# Fitting a minibinder to a DUF4304 protein

The target is a DUF4304 domain-containing protein from unclassified Candidatus Saccharibacteria, possibly just one domain of it. Its binding site is a patch of strands and loops with a helix at one edge, and our binder is a helical protein of 88 residues.

Target sequence: MQSYEEVAREVDGIVDSMGEHIDGNIKKIVIALRMAGFPTSSSCEGHTNWGLPYPWVEVYALEQEGVAWKKTNNLERKKMQSFIEDFNKSHKANHHLLLQNIGIFGAFRLQNVTWDQNAEADLDKLLDYQKEMDSFAEFIFQKLEANN

Starting binder: SLEEILEEVISNYEPSKNEKLNEFFEEGVEKMKIIIELVKEFQKTGDEEVENEIYKLAKEAHELVRSKFPEGVILASLKFFVLAEDLL

Computed backbone of the complex, before any changes:
């Protein structure tokens, strides 16, 4: 398992096709997921003035193609769902986190709102969603440390 | 239908001053059109090679959907991919 410092450095170096780095308010969960072995393909901290008004992290397998890709994605989704379930059992706060099906054969997004709920652009809600993402990241960090 | 959802994707897009975003959108729409035809082909033949090509194009098309697109484009694109998957 890579250290936090190694993964954080790698995440800081990620630049998308538009030349943009990983958003600051989603970075912690991206680091946590990568340390846990989840391949993250894209992410967004959420915005009230463009795009989606909630944070999200997209996960899909990097090495497989075709039917094998679908199978691996489904396994990754099952692992993530288990982490979310454990997080929800150990925390009494709001339980918004869910896995959104994105129609790419098992690939998914970790996010706070399903796409069919028509989330309203609300800064206070966005900040609460980002805090929940940070809390989940801390849970993952603690889970990984306990397993060492 | 996939055709109706694609029309929704197109109808929600306004040309951007950032020409790179416009290029991503146009390429994504072209891949979605190909996916529509491949889904029809797969439904007729069950050909696993056709199914694999749909997986490839769906991944490429989804990677072209940008977080800077209008919300309506993003959500309609997700509807398109979910329906395409359900038809396989």

Nobody has measured binding here: every structure and outcome comes from a prediction model. Each candidate makes paired swaps in the incumbent, the best design up to that point.

## The helical faces

Problem: Hey, I74->V with E85->I: good idea or bad idea for binding? Both sit in binder helix 4, where I74 rests against target G51 and L52, and E85 lies against target F105 and hydrogen-bonds to its backbone.

Solution: Bad idea; predicted binding drops. Neither replacement keeps a steady contact, and binder F81 and L88 lose theirs too. Valine may be too short, and an isoleucine side chain cannot hydrogen-bond.

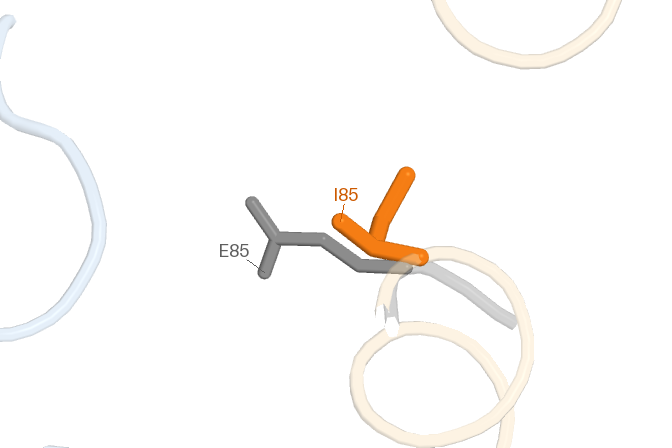
E85->I with the old binder laid onto the new pose, old side chain gray and new orange; no target residue (blue in these close-ups) is near enough to draw. Throughout, dashed lines are the polar contacts of just the one model drawn; the text follows the consensus of the predictions, so the two can differ.

Problem: Could Y55->T with L75->P give the binder a tighter predicted hold? Y55, in helix 3, covers target G66, V67 and F105, while L75, in helix 4, meets target L52 and W115.

Solution: No, the predicted hold is far looser, and the model cannot place the binder reliably. Threonine gives up a broad aromatic surface, and proline probably disrupts the helix.

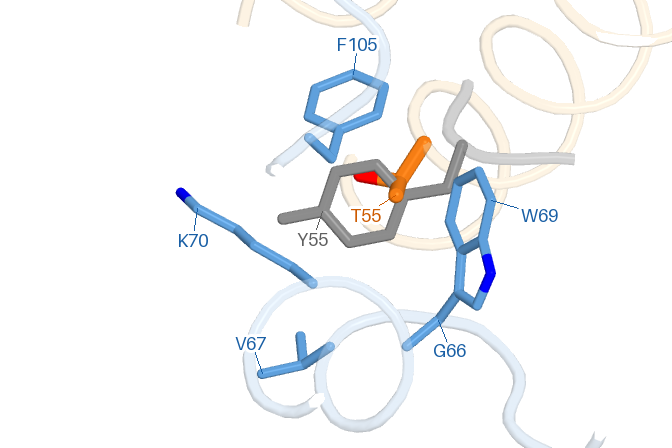
Y55->T laid onto the earlier design's pose, near target G66, V67, W69 and F105.

Problem: Would you expect K20->I with F24->M to destabilise the complex? In helix 2, both residues lean on target M18, and F24 also reaches target S17.

Solution: No, predicted stability stays about the same, so the incumbent stays. I20 keeps the M18 contact, while M24 only grazes both partners. Gains and losses around the binder's loop at 66–68 may cancel out.

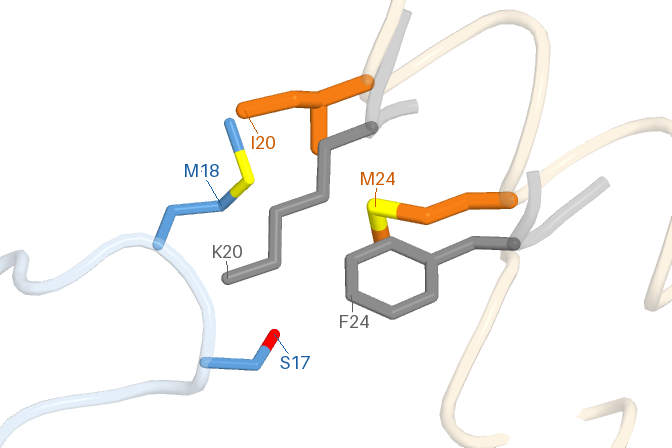
K20->I and F24->M beside target S17 and M18.

## The connecting loop and nearby helices

Problem: Is the E51->L, S67->N variant predicted to bind less or more avidly than the incumbent? E51, in helix 3, skims target V67. S67, in the loop between helices 3 and 4, touches target C44.

Solution: More avidly, the model predicts, and both swaps carry forward. L51 has no lasting contact, but N67 settles against target W56. Binder R66 gains a salt bridge to target E58, a hydrogen bond to the S41 backbone and contact with S42. A better-seated loop is the likely explanation.

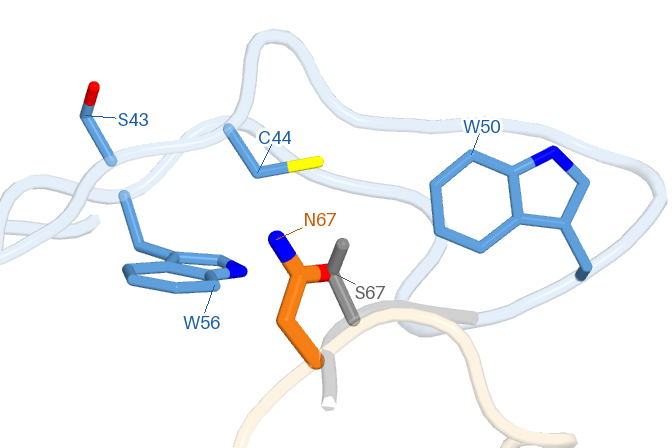
S67->N among target S43, C44, W50 and W56.

Problem: What is the net effect on binding of L21->I with K79->F? L21, in helix 2, contacts target M18, and K79, in helix 4, lies along target W115.

Solution: A large predicted loss, with no trustworthy docking arrangement left. Isoleucine's early branch or phenylalanine's rigid ring might fit poorly, but there are no contacts to tell us.

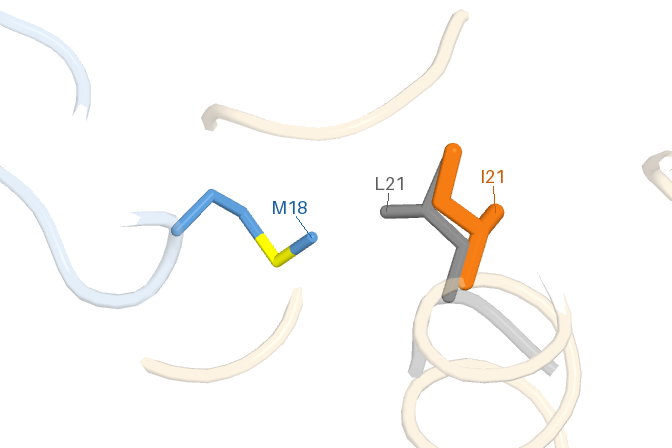
L21->I laid onto the earlier design's pose, beside target M18.

Problem: H62->Y with E63->D, both in helix 3: good idea or bad idea? H62 hydrogen-bonds to target E58 and touches I104, while E63 hydrogen-bonds to target Y60.

Solution: Bad idea; predicted binding falls sharply. The shorter D63 loses its bond to Y60, which may hurt. Y62 keeps the old partners and adds target I102 and a hydrogen bond to R109, so its contacts don't explain the fall.

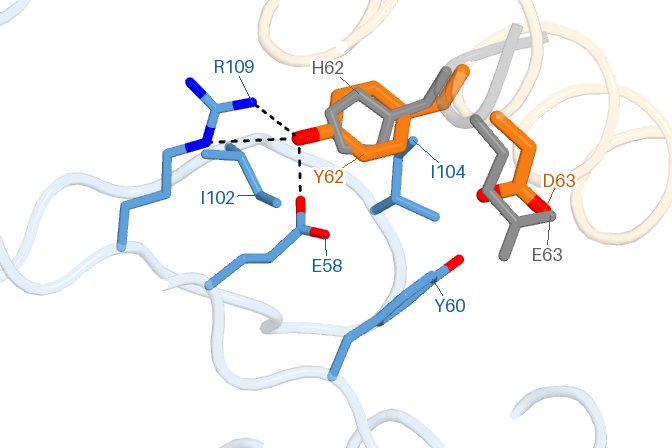
H62->Y and E63->D with target E58, Y60, I102, I104 and R109.

Problem: Could F24->R with P70->K tighten the modelled hold? F24 lies over target S17 and M18, and P70, in the connecting loop, brushes target G51.

Solution: Yes, the predicted hold is tighter, and this becomes the incumbent. R24 hydrogen-bonds to S17 while still touching M18; K70 only skims target N49 and G51. Arginine's greasy stem and polar tip plausibly suit this mixed patch, though either swap could contribute.

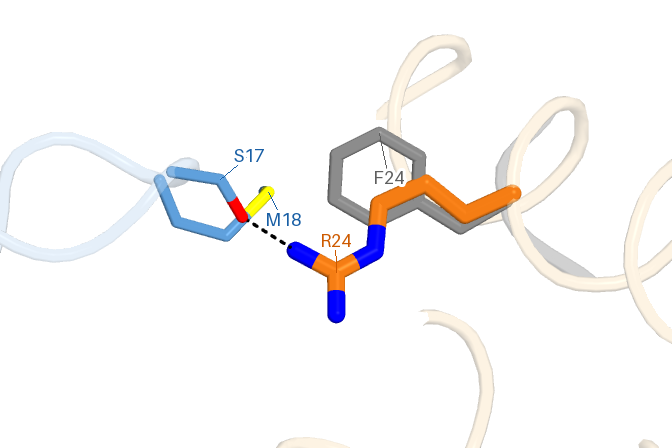
F24->R next to target S17 and M18.

Problem: Would you expect K68->R with F81->M to destabilise the complex? Loop residue K68 forms salt bridges with target D16 and E20 and touches M18. F81, in helix 4, covers target G103 and I104.

Solution: Yes, it is predicted to be less stable. R68 keeps the D16 bridge but merely rests against E20, and M81 makes only glancing contact. Keeping the charge may not preserve the geometry, and a flat ring probably covers glycine better.

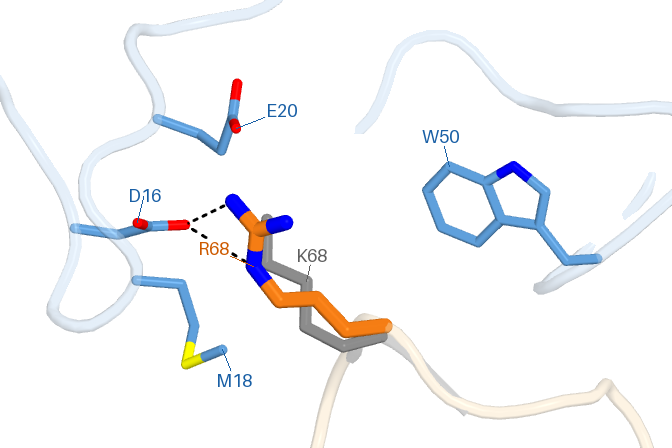
K68->R among target D16, M18, E20 and W50.

## Around target F105 and the central strands

Problem: Is the N52->L, E85->Y variant expected to bind less or more avidly? N52, in helix 3, grazes target G66 and V67. E85 now has a salt bridge to target K70, alongside its F105 backbone bond and contact with G103.

Solution: Far less avidly, by prediction. L52 remains peripheral. Y85 spreads over target K70, G103, F105 and G106 but makes neither polar link, suggesting that extra surface cannot replace them.

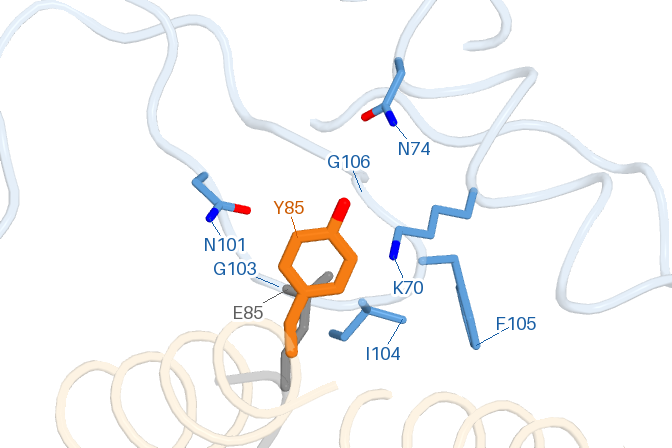
E85->Y near target K70, G103, F105 and G106.

Problem: What is the net effect of R66->Q with K70->P in the binder's loop? R66 bridges to target E58, hydrogen-bonds with S41, Y60 and R109, and touches S42. Binder K70 lightly meets target N49 and G51.

Solution: A large net loss in predicted binding. Q66 has only a hydrogen bond to R109, P70 has no steady partner, and binder N67 and K68 let go of target W56 and D16, respectively. Earlier incumbents tolerated proline at 70, so losing arginine's charge and reach is the stronger suspect.

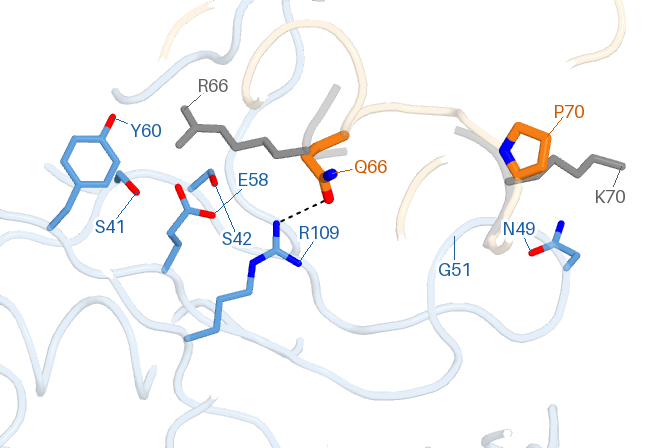
R66->Q and K70->P with target S41, S42, N49, G51, E58, Y60 and R109.

## Along target S17 and L52

Problem: Good idea or bad idea: R24->Q with I74->D? R24 bonds to target S17 and touches M18, while I74 sits against target G51 and L52.

Solution: Bad idea; computed binding drops steeply. Q24 just brushes S17, D74 just brushes L52, and binder R66 and K68 lose polar links. A carboxylate is probably a poor match for that nonpolar spot.

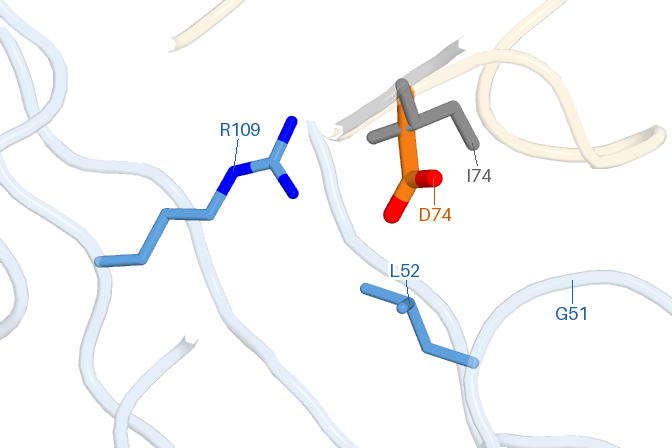
I74->D near target G51, L52 and R109.

Problem: Could N67->I with E71->H give a tighter computed hold? N67 rests on target W56, and E71, early in helix 4, skirts target G51, L52, P53 and A119.

Solution: No, a much looser one is predicted. H71 gains contact with L52, but I67 leaves W56, and binder R66 loses its backbone-mediated bonds with target S41 and R109. Branched isoleucine may unsettle a loop shape that asparagine allows.

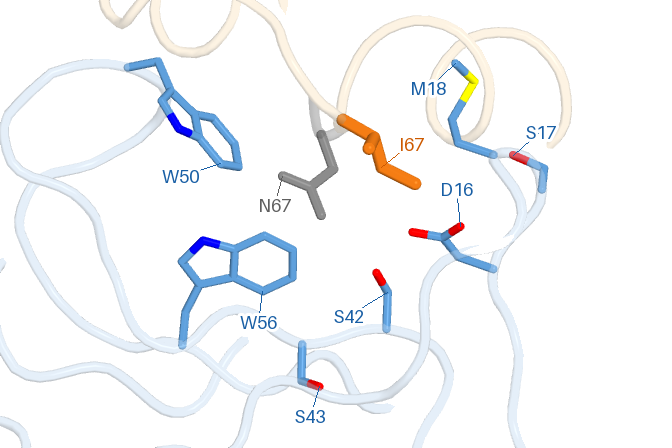
N67->I among target D16, S17, M18, S42 and W56.

Problem: Would you expect I74->Y with V82->Q to destabilise the complex? In helix 4, I74 contacts target G51 and L52, and V82 nestles against target I102, G103 and W115.

Solution: Yes, the modelled complex is much less stable. Y74 reaches L52 and W115, but Q82 hardly engages. Binder F69 loses its backbone bond to target G51, and binder L75 leaves L52, hinting that tyrosine's bulk pushes its neighbours away.

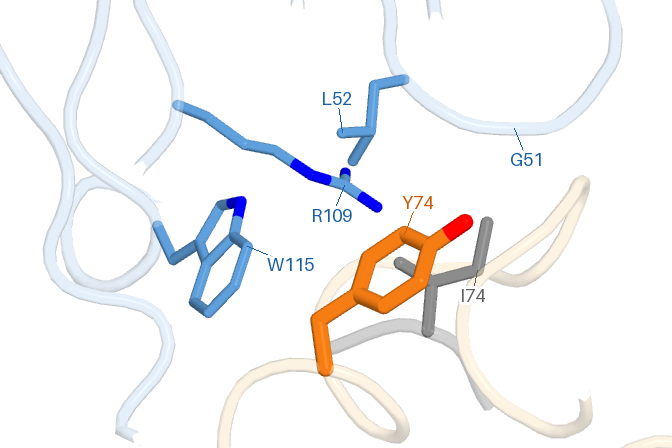
I74->Y beside target G51, L52, R109 and W115.

## Helices 3 and 4 near the target's tryptophans

Problem: Is the E71->K, L78->I variant predicted to bind less or more avidly? E71 only skims the target around L52 and A119, while L78, in helix 4, contacts target I102 and W115.

Solution: More avidly, according to the prediction, so both swaps stay. I78 keeps the same partners. K71 lies along L52 and hydrogen-bonds to the A119 backbone. Its positive charge may also suit nearby target E120, though the swaps cannot be credited separately.

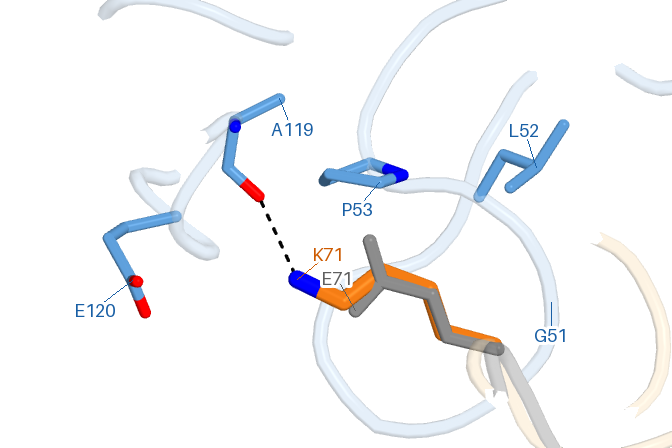
E71->K with target G51, L52, P53, A119 and E120.

Problem: What is the net effect of H62->Y with V82->N? H62 bonds to target E58 and touches I104, and V82 sits against target G103.

Solution: A large predicted loss. Y62 again adds I102 and R109, and N82 hydrogen-bonds to the G103 backbone, so the contacts offer little explanation. Both candidates carrying Y62 fare poorly, which casts suspicion on it without isolating it.

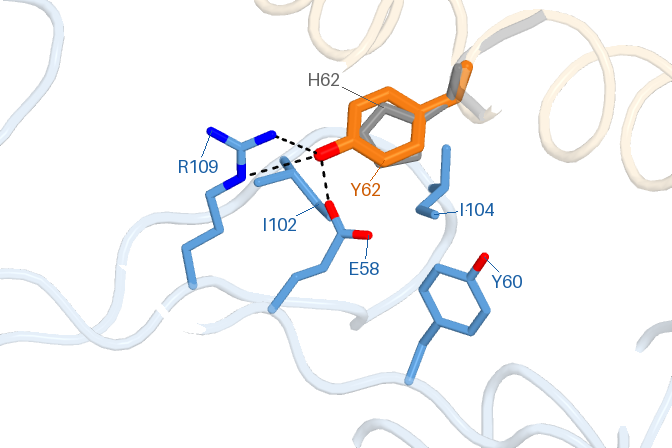
H62->Y among target E58, Y60, I102, I104 and R109.

Problem: Hey, K59->I with K79->L: good idea or bad idea? K59, in helix 3, stretches across target Y60 and W69, while K79 lies on target W115.

Solution: Bad idea; predicted binding falls a long way. L79 keeps W115, but I59 retains only Y60. Binder L51 and N52 pick up W69 while K20 and R66 lose hydrogen bonds, suggesting a shifted fit. Lysine's long stem and charge may suit these aromatic rings better.

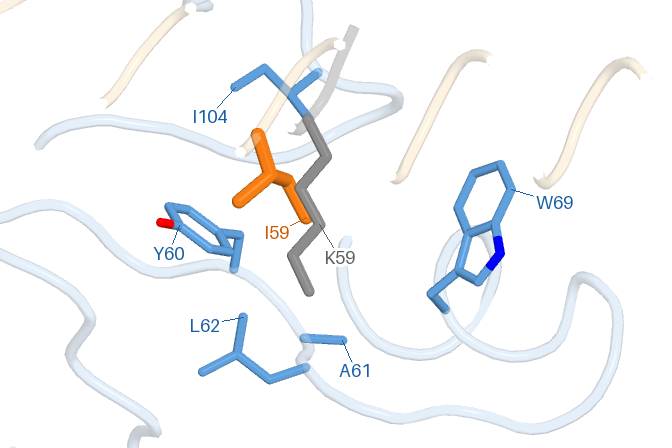
K59->I near target Y60, A61, W69 and I104.

## What this target wants

The overall best carries F24->R, E51->L, S67->N, P70->K, E71->K and L78->I. It is predicted to bind far better than the start, with a confidently modelled interface.

Final binder: SLEEILEEVISNYEPSKNEKLNERFEEGVEKMKIIIELVKEFQKTGDEEVLNEIYKLAKEAHELVRNKFKKGVILASIKFFVLAEDLL

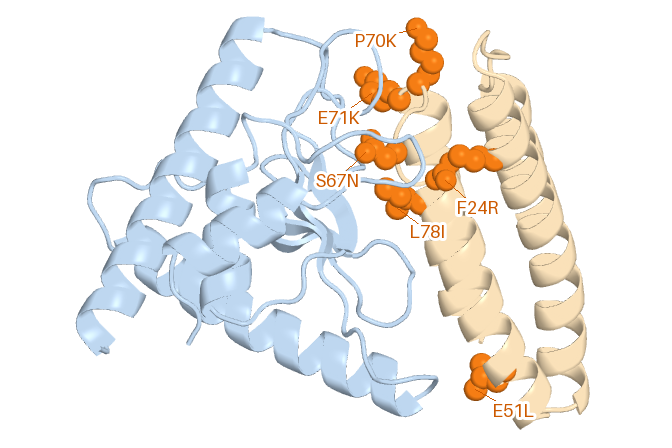
The final complex, target pale blue and binder pale orange, with side chains changed from the start as orange spheres.

Because swaps come in pairs, single-position preferences remain inferences. The predictions favor a polar connecting loop: R66 reaching target E58 and S41, N67 against target W56, and K68 bridging target D16 and E20. Around it, they favor R24 for target S17, H62 and E63 for target E58 and Y60, and K71 for the target's A119 backbone.

Along helix 4, they favor medium-sized nonpolar side chains at 74, 75, 78 and 82, facing target L52, I102, G103 and W115, with F81 over target G103 and I104. Binder Y55 and E85 flank target F105, and lysines at 59 and 79 lie against the target's tryptophans.

The predictions discourage proline within helix 4, tyrosine at 62, polar residues at 82, shrinking, enlarging or charging position 74, and trading salt bridges or hydrogen bonds for more nonpolar surface.